A nanobody against a PTS EIIB type-2 domain protein

An aspartate in a surface loop places a negative charge in the middle of this site, between a helical face and a loop bearing a histidine. The target is a PTS EIIB type-2 domain-containing protein from Anaerolineae, possibly just one domain of it, and the binder is a nanobody. All structures and binding outcomes described here are computational estimates, and none has been measured.

Target sequence: MRIIIISGCSAGVAHSKMITAALRKELESRQFEVAVEEHGGWGSPKRIDSEFIRTADLVILVTAIRIMGMERFQHLPIYKEEVHKALMNPKETVDKALEMLQNVKKE

Starting nanobody: QVQLVESGGGLVQAGGSLRLSCAASGFTDRIYAAHWYRQAPGKEREWVAAINWSNGNTHYADSVKGRFTISRDNAKNTVYLQMNSLKPEDTAVYYCNVRALGRGFRPAEYWGQGTQVTVSA

Residues are numbered sequentially along each chain, not by an antibody convention. The aspartate is the target's D57, and it initially meets the binder's Y32 in CDR1 and R99 in CDR3. The binder's R30, L101 and F105 lie against the helix carrying target Q102, while its CDR2 faces target H75 and P77. Each variant is built on and compared with the baseline, the best design so far.

1. The binder mutations R30->T in CDR1 and L101->E in CDR3 together rank lower. In the baseline, R30 hydrogen-bonds to target N103 and the backbone of Q102, and the binder's L101 rests on the target's M1, L101 and Q102. The variant has no reliable docked position. A carboxylate may be ill suited to that largely nonpolar patch, but this pair alone cannot assign the blame.

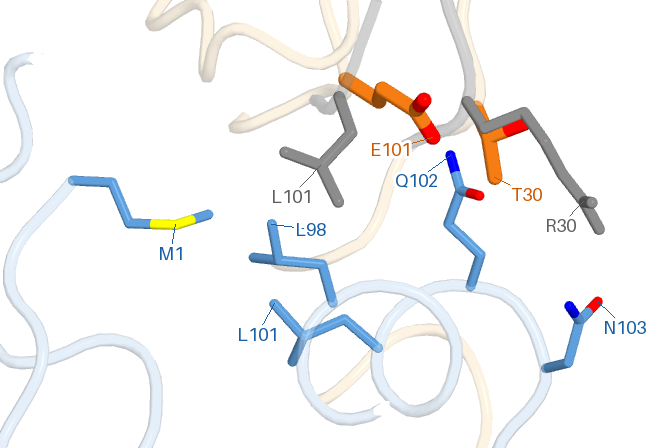
L101->E and R30->T, overlaid on the earlier pose near target M1, L101, Q102 and N103, with old side chains gray, new ones orange and target residues blue. Each close-up shows one of several predicted models, with close polar atoms joined by dashes; the text follows the consensus of the predictions, so the two can differ.

2. R99->F, in CDR3, is expected to hurt binding. The arginine forms a salt bridge with target D57 and a hydrogen bond to the backbone of T55. A phenyl ring can supply neither, and the model finds no convincing arrangement of the complex.

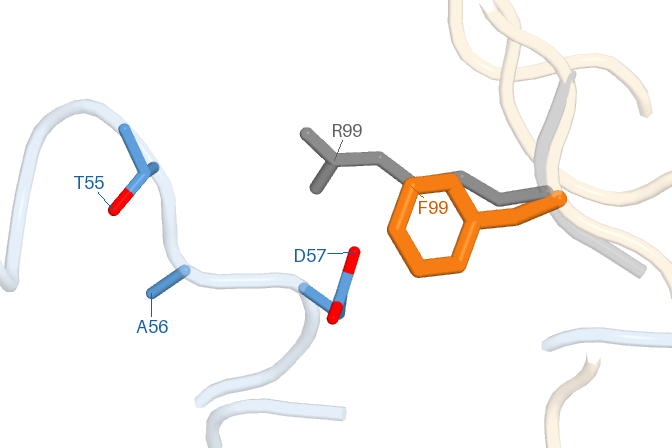
R99->F, overlaid on the earlier pose beside target T55, A56 and D57.

3. R30->T on its own ranks far higher. Threonine keeps the packing and backbone hydrogen bond with target Q102, giving up the bond to N103. Meanwhile CDR2 engages: A50 packs against target H75, H59 hydrogen-bonds to it, and the backbone of T58 bonds to Q74. The shorter side chain may let the whole nanobody seat better. This variant becomes the baseline, and it points to L101->E as the liability in variant 1.

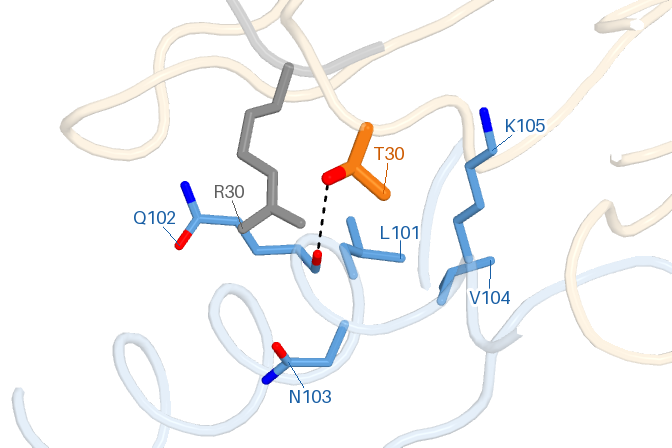
R30->T beside target Q102, N103 and V104.

4. The CDR2 pair N52->Q and T58->G ranks worse. Where asparagine only grazes the target loop, glutamine bonds to the backbone of H75 and packs against L76 and P77. However, G58 makes no lasting contact, and the binder loses A50's packing and H59's bond with H75, as well as N57's bond to the Q74 backbone. A longer side chain or a more flexible backbone could each unsettle CDR2.

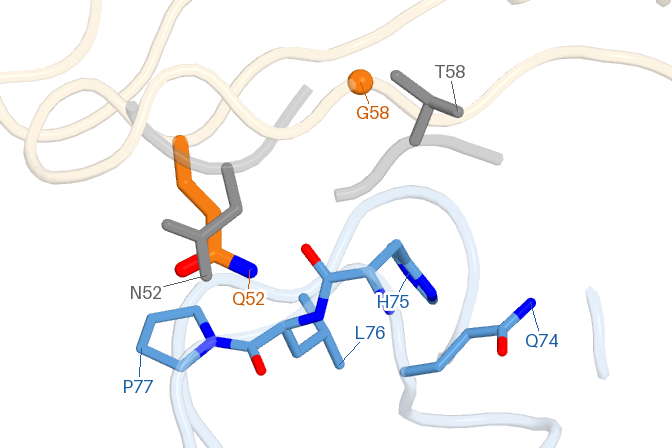
N52->Q and T58->G along target Q74, H75, L76 and P77.

5. P107->M, in CDR3, is predicted to destabilize the complex greatly. Proline packs against target M1 and F32, whereas methionine reaches only M1. Nearby, the binder's L101 loses target L98, and F105 loses D95. Proline's ring restricts the backbone, so it may shape CDR3 as well as fill a nonpolar spot.

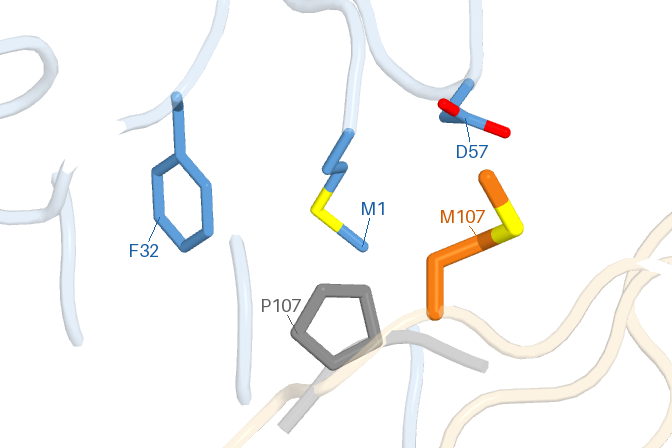
P107->M near target M1, F32 and D57.

6. With A50->L in CDR2, the design ranks far lower. Alanine's methyl group lies against target H75, and the leucine variant cannot be placed with confidence. There is probably too little room for a larger, branched side chain.

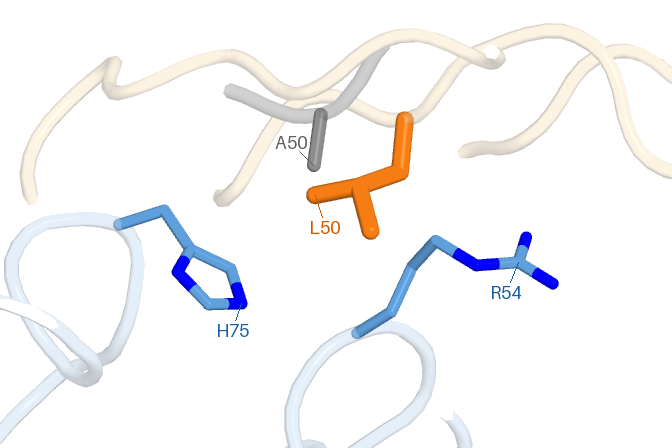
A50->L near target R54 and H75.

7. Combining Y32->H with F105->N is predicted to be very harmful. Histidine still touches the target's D57 and L101 but loses tyrosine's hydrogen bond to D57 and its contact with M1. Phenylalanine spans target D95, L98, E99 and Q102, while asparagine only packs against L98 and bonds to Q102. CDR2 trades some contacts for others, and the backbone of binder G102 lets go of Q102. Either smaller, more polar replacement could be responsible.

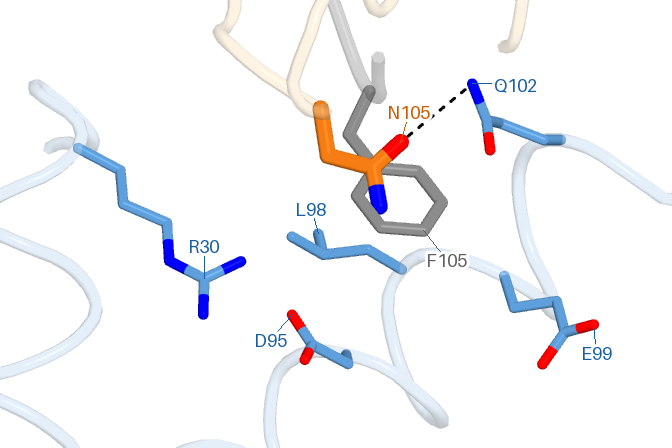
F105->N beside target D95, L98, E99 and Q102.

8. R99->S ranks much worse. The salt bridge to target D57 and the bond to the T55 backbone give way to an uncertain pose. Serine can donate a hydrogen bond, but it is short and uncharged, which suggests that polarity alone is not enough here.

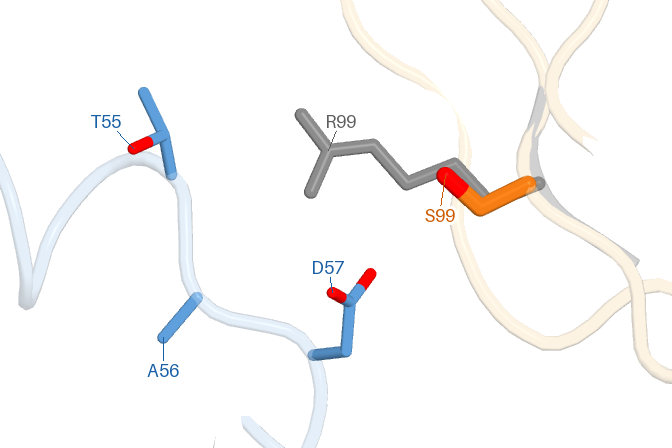
R99->S, overlaid on the earlier pose beside target T55, A56 and D57.

9. F105->A is expected to hurt binding severely. The ring covers the target helix from D95 to Q102, whereas alanine merely brushes Q102. This single mutation isolates the value of the side chain, which likely comes from burying L98 and the nonpolar stems of its polar neighbors.

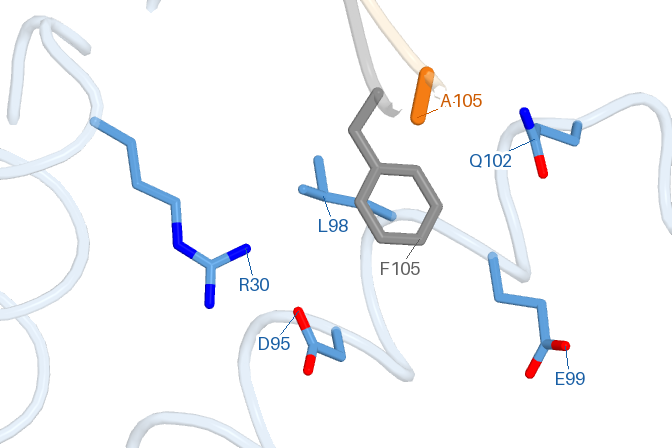
F105->A beside target D95, L98, E99 and Q102.

10. T30->S together with F105->L ranks below the baseline. Serine preserves threonine's contacts with target Q102. Leucine holds L98, E99 and Q102 but does not reach D95. Reduced coverage of the helix is a plausible cause, though the loss of threonine's methyl group may also count.

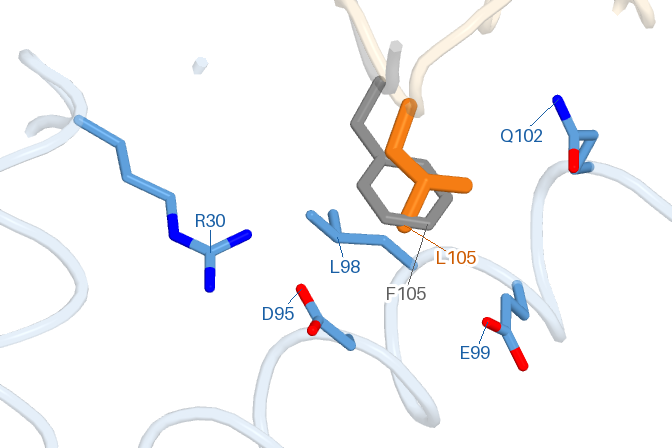
F105->L beside target D95, L98, E99 and Q102.

11. T58->S, in CDR2, is predicted to stabilize the complex. Both residues hydrogen-bond to target Q74 through their own backbone, so the contacts do not explain the gain. Serine is carried forward, joining T30 in the baseline.

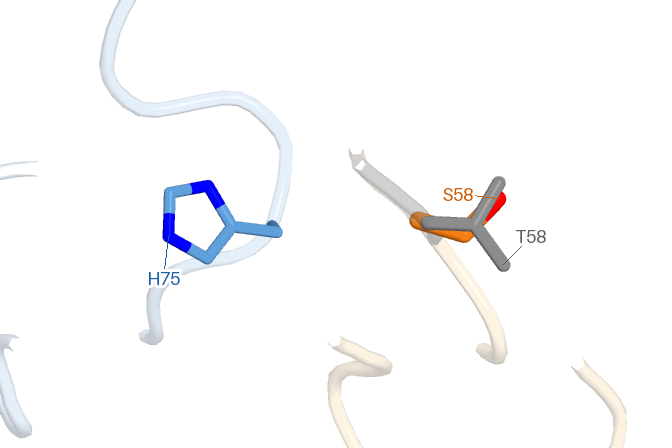
T58->S near target H75.

12. For N52->K, the ranking is far lower. In place of asparagine's light touch on the target loop, lysine bonds to the H75 backbone and packs against P77, and the nanobody shifts. Contacts appear with target R54, M1 and F32, but A50 leaves H75, S58 leaves Q74 and H59 leaves R72. As with glutamine in variant 4, a longer residue seems to gain its own contacts at its neighbors' expense.

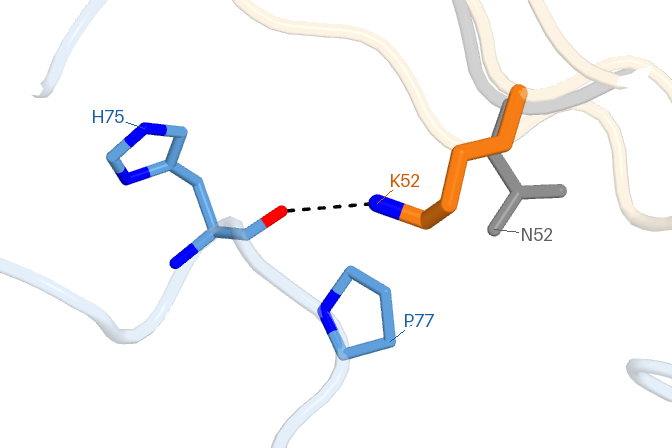
N52->K beside target H75 and P77, with the old binder overlaid on the new pose.

13. P107->M, now on the baseline containing S58, ranks lower. Methionine again keeps target M1 and loses F32. The repeated loss suggests that compact proline fits this spot better than a flexible chain does.

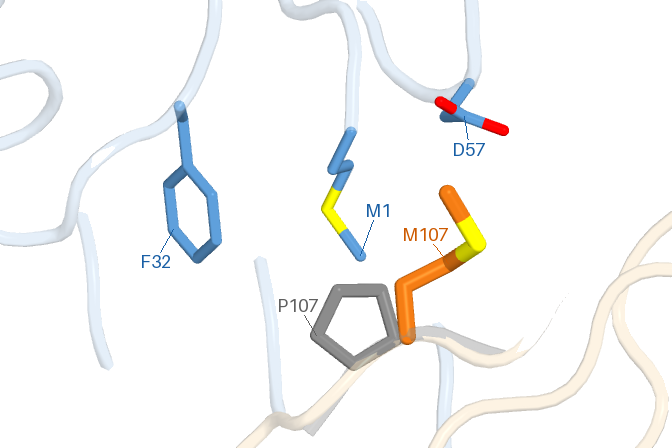
P107->M near target M1, F32 and D57.

14. The CDR2 mutations N57->G and H59->L are together expected to help. Glycine, like asparagine, only skims target Q74 and H75. Leucine packs against both, giving up histidine's bond to H75 and its contact with R72. The binder's N52 now makes a backbone-to-backbone hydrogen bond with H75 and also bonds to the L76 backbone. Glycine's freedom or leucine's packing may let the loops lie closer, but their effects are not separated. Both enter the baseline.

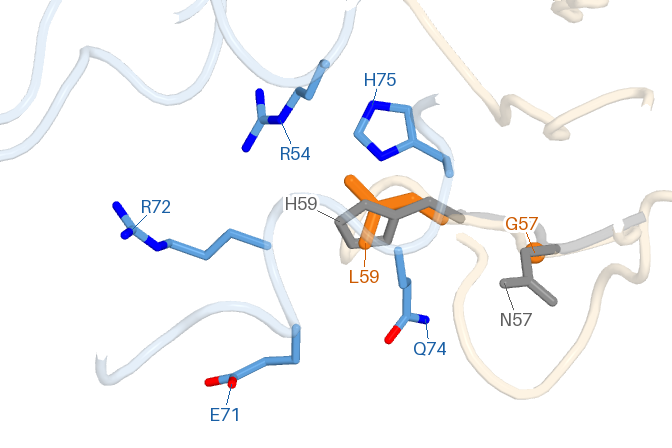
H59->L and N57->G near target R54, R72, Q74 and H75.

15. Y32->G is predicted to destabilize the complex strongly. Tyrosine hydrogen-bonds to target D57 and packs against it and the target's L101. Glycine removes both ring and hydroxyl, probably leaving a gap at the center of the interface, and no dependable pose remains.

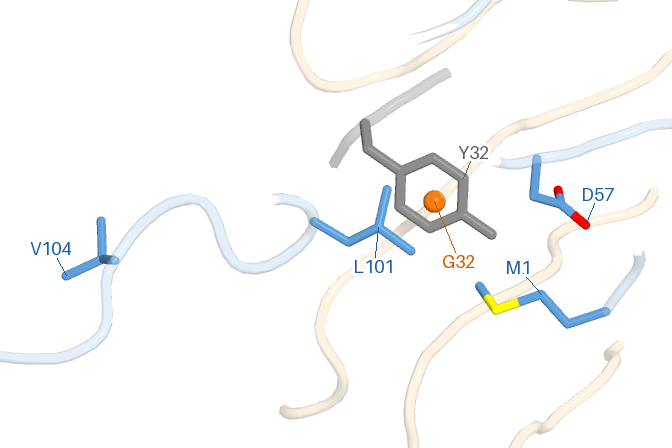
Y32->G near target M1, D57, L101 and V104.

16. On the baseline with its remodeled CDR2, A50->L ranks far worse. Alanine packs against target H75, yet the larger leucine scarcely meets H75 or R54. The bonds from T30 to Q102 and from Y32 to D57 disappear, along with N52's backbone pairing with H75. A different bond to H75 and new contacts with target M1 and V104 do not compensate. The added bulk appears to disturb how the whole binder sits.

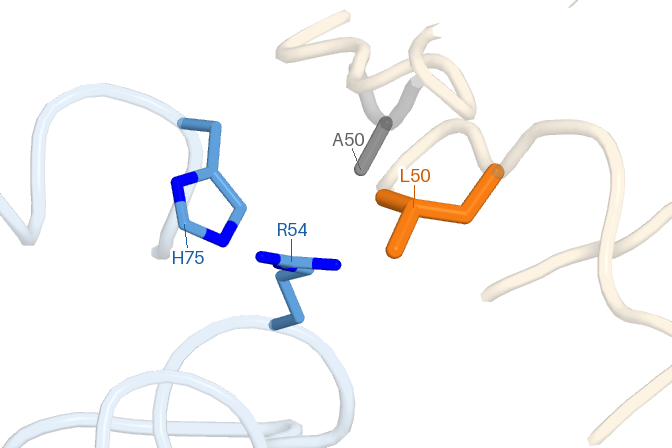
A50->L near target R54 and H75.

17. R99->Y is predicted to be highly harmful. Tyrosine offers length and a hydroxyl, but the variant has no well-defined pose to replace arginine's hold on target D57 and T55. Like phenylalanine and serine, it lacks the positive charge that the aspartate seems to call for.

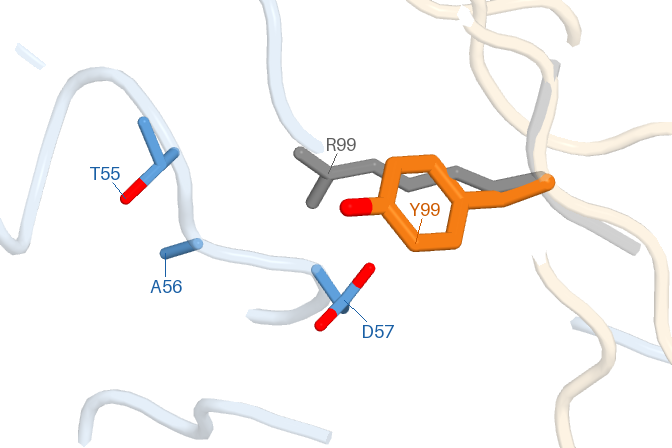
R99->Y, overlaid on the earlier pose beside target T55, A56 and D57.

18. The pair Y32->I and F105->Y ranks much lower. Isoleucine cannot replace the hydrogen bond to target D57 and makes only faint contact with it and the target's L101. Y105 keeps L98 and Q102 but loses D95 and E99. The binder's T30 also leaves Q102, and N52 loses its backbone pairing with H75. Either mutation may contribute, so this does not show that tyrosine alone is unsuitable at 105.

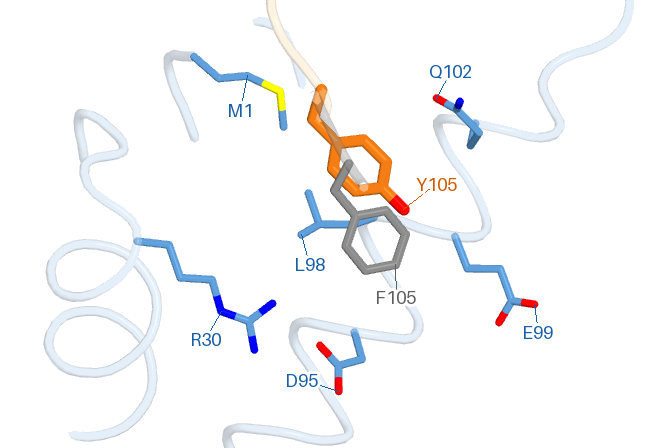
F105->Y near target D95, L98, E99 and Q102.

The best design overall is variant 14, which carries R30->T, N57->G, T58->S and H59->L. It ranks far higher than the starting nanobody, and its interface is predicted with confidence.

Final nanobody: QVQLVESGGGLVQAGGSLRLSCAASGFTDTIYAAHWYRQAPGKEREWVAAINWSNGGSLYADSVKGRFTISRDNAKNTVYLQMNSLKPEDTAVYYCNVRALGRGFRPAEYWGQGTQVTVSA

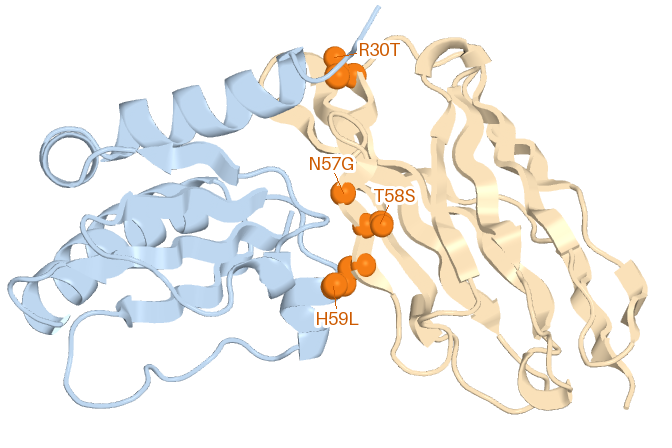
The final complex, with the target pale blue, the binder pale orange and the side chains that differ from the start as orange spheres.

The predictions favor a binder that meets target D57 with both a charge and a hydrogen bond. Arginine at binder position 99 supplies the salt bridge and reaches the T55 backbone, while tyrosine at 32 supplies a hydroxyl and a ring for packing. Every variant that replaces either ranks lower.

Along the target helix from D95 to Q102, they favor broad nonpolar cover from the binder's F105 and L101, with P107 against target M1 and F32. Shrinking 105 and putting methionine at 107 are best avoided, as probably is an acid at 101. At binder position 30, threonine serves target Q102 better than arginine does.

At the target loop from Q74 to L76, the predictions favor a close approach that allows backbone hydrogen bonds: alanine at binder position 50, asparagine at 52, serine at 58, and G57 with L59 as a pair. Larger side chains at 50 or 52 are disfavored, even when they bring new contacts, because these come with the loss of others across the interface.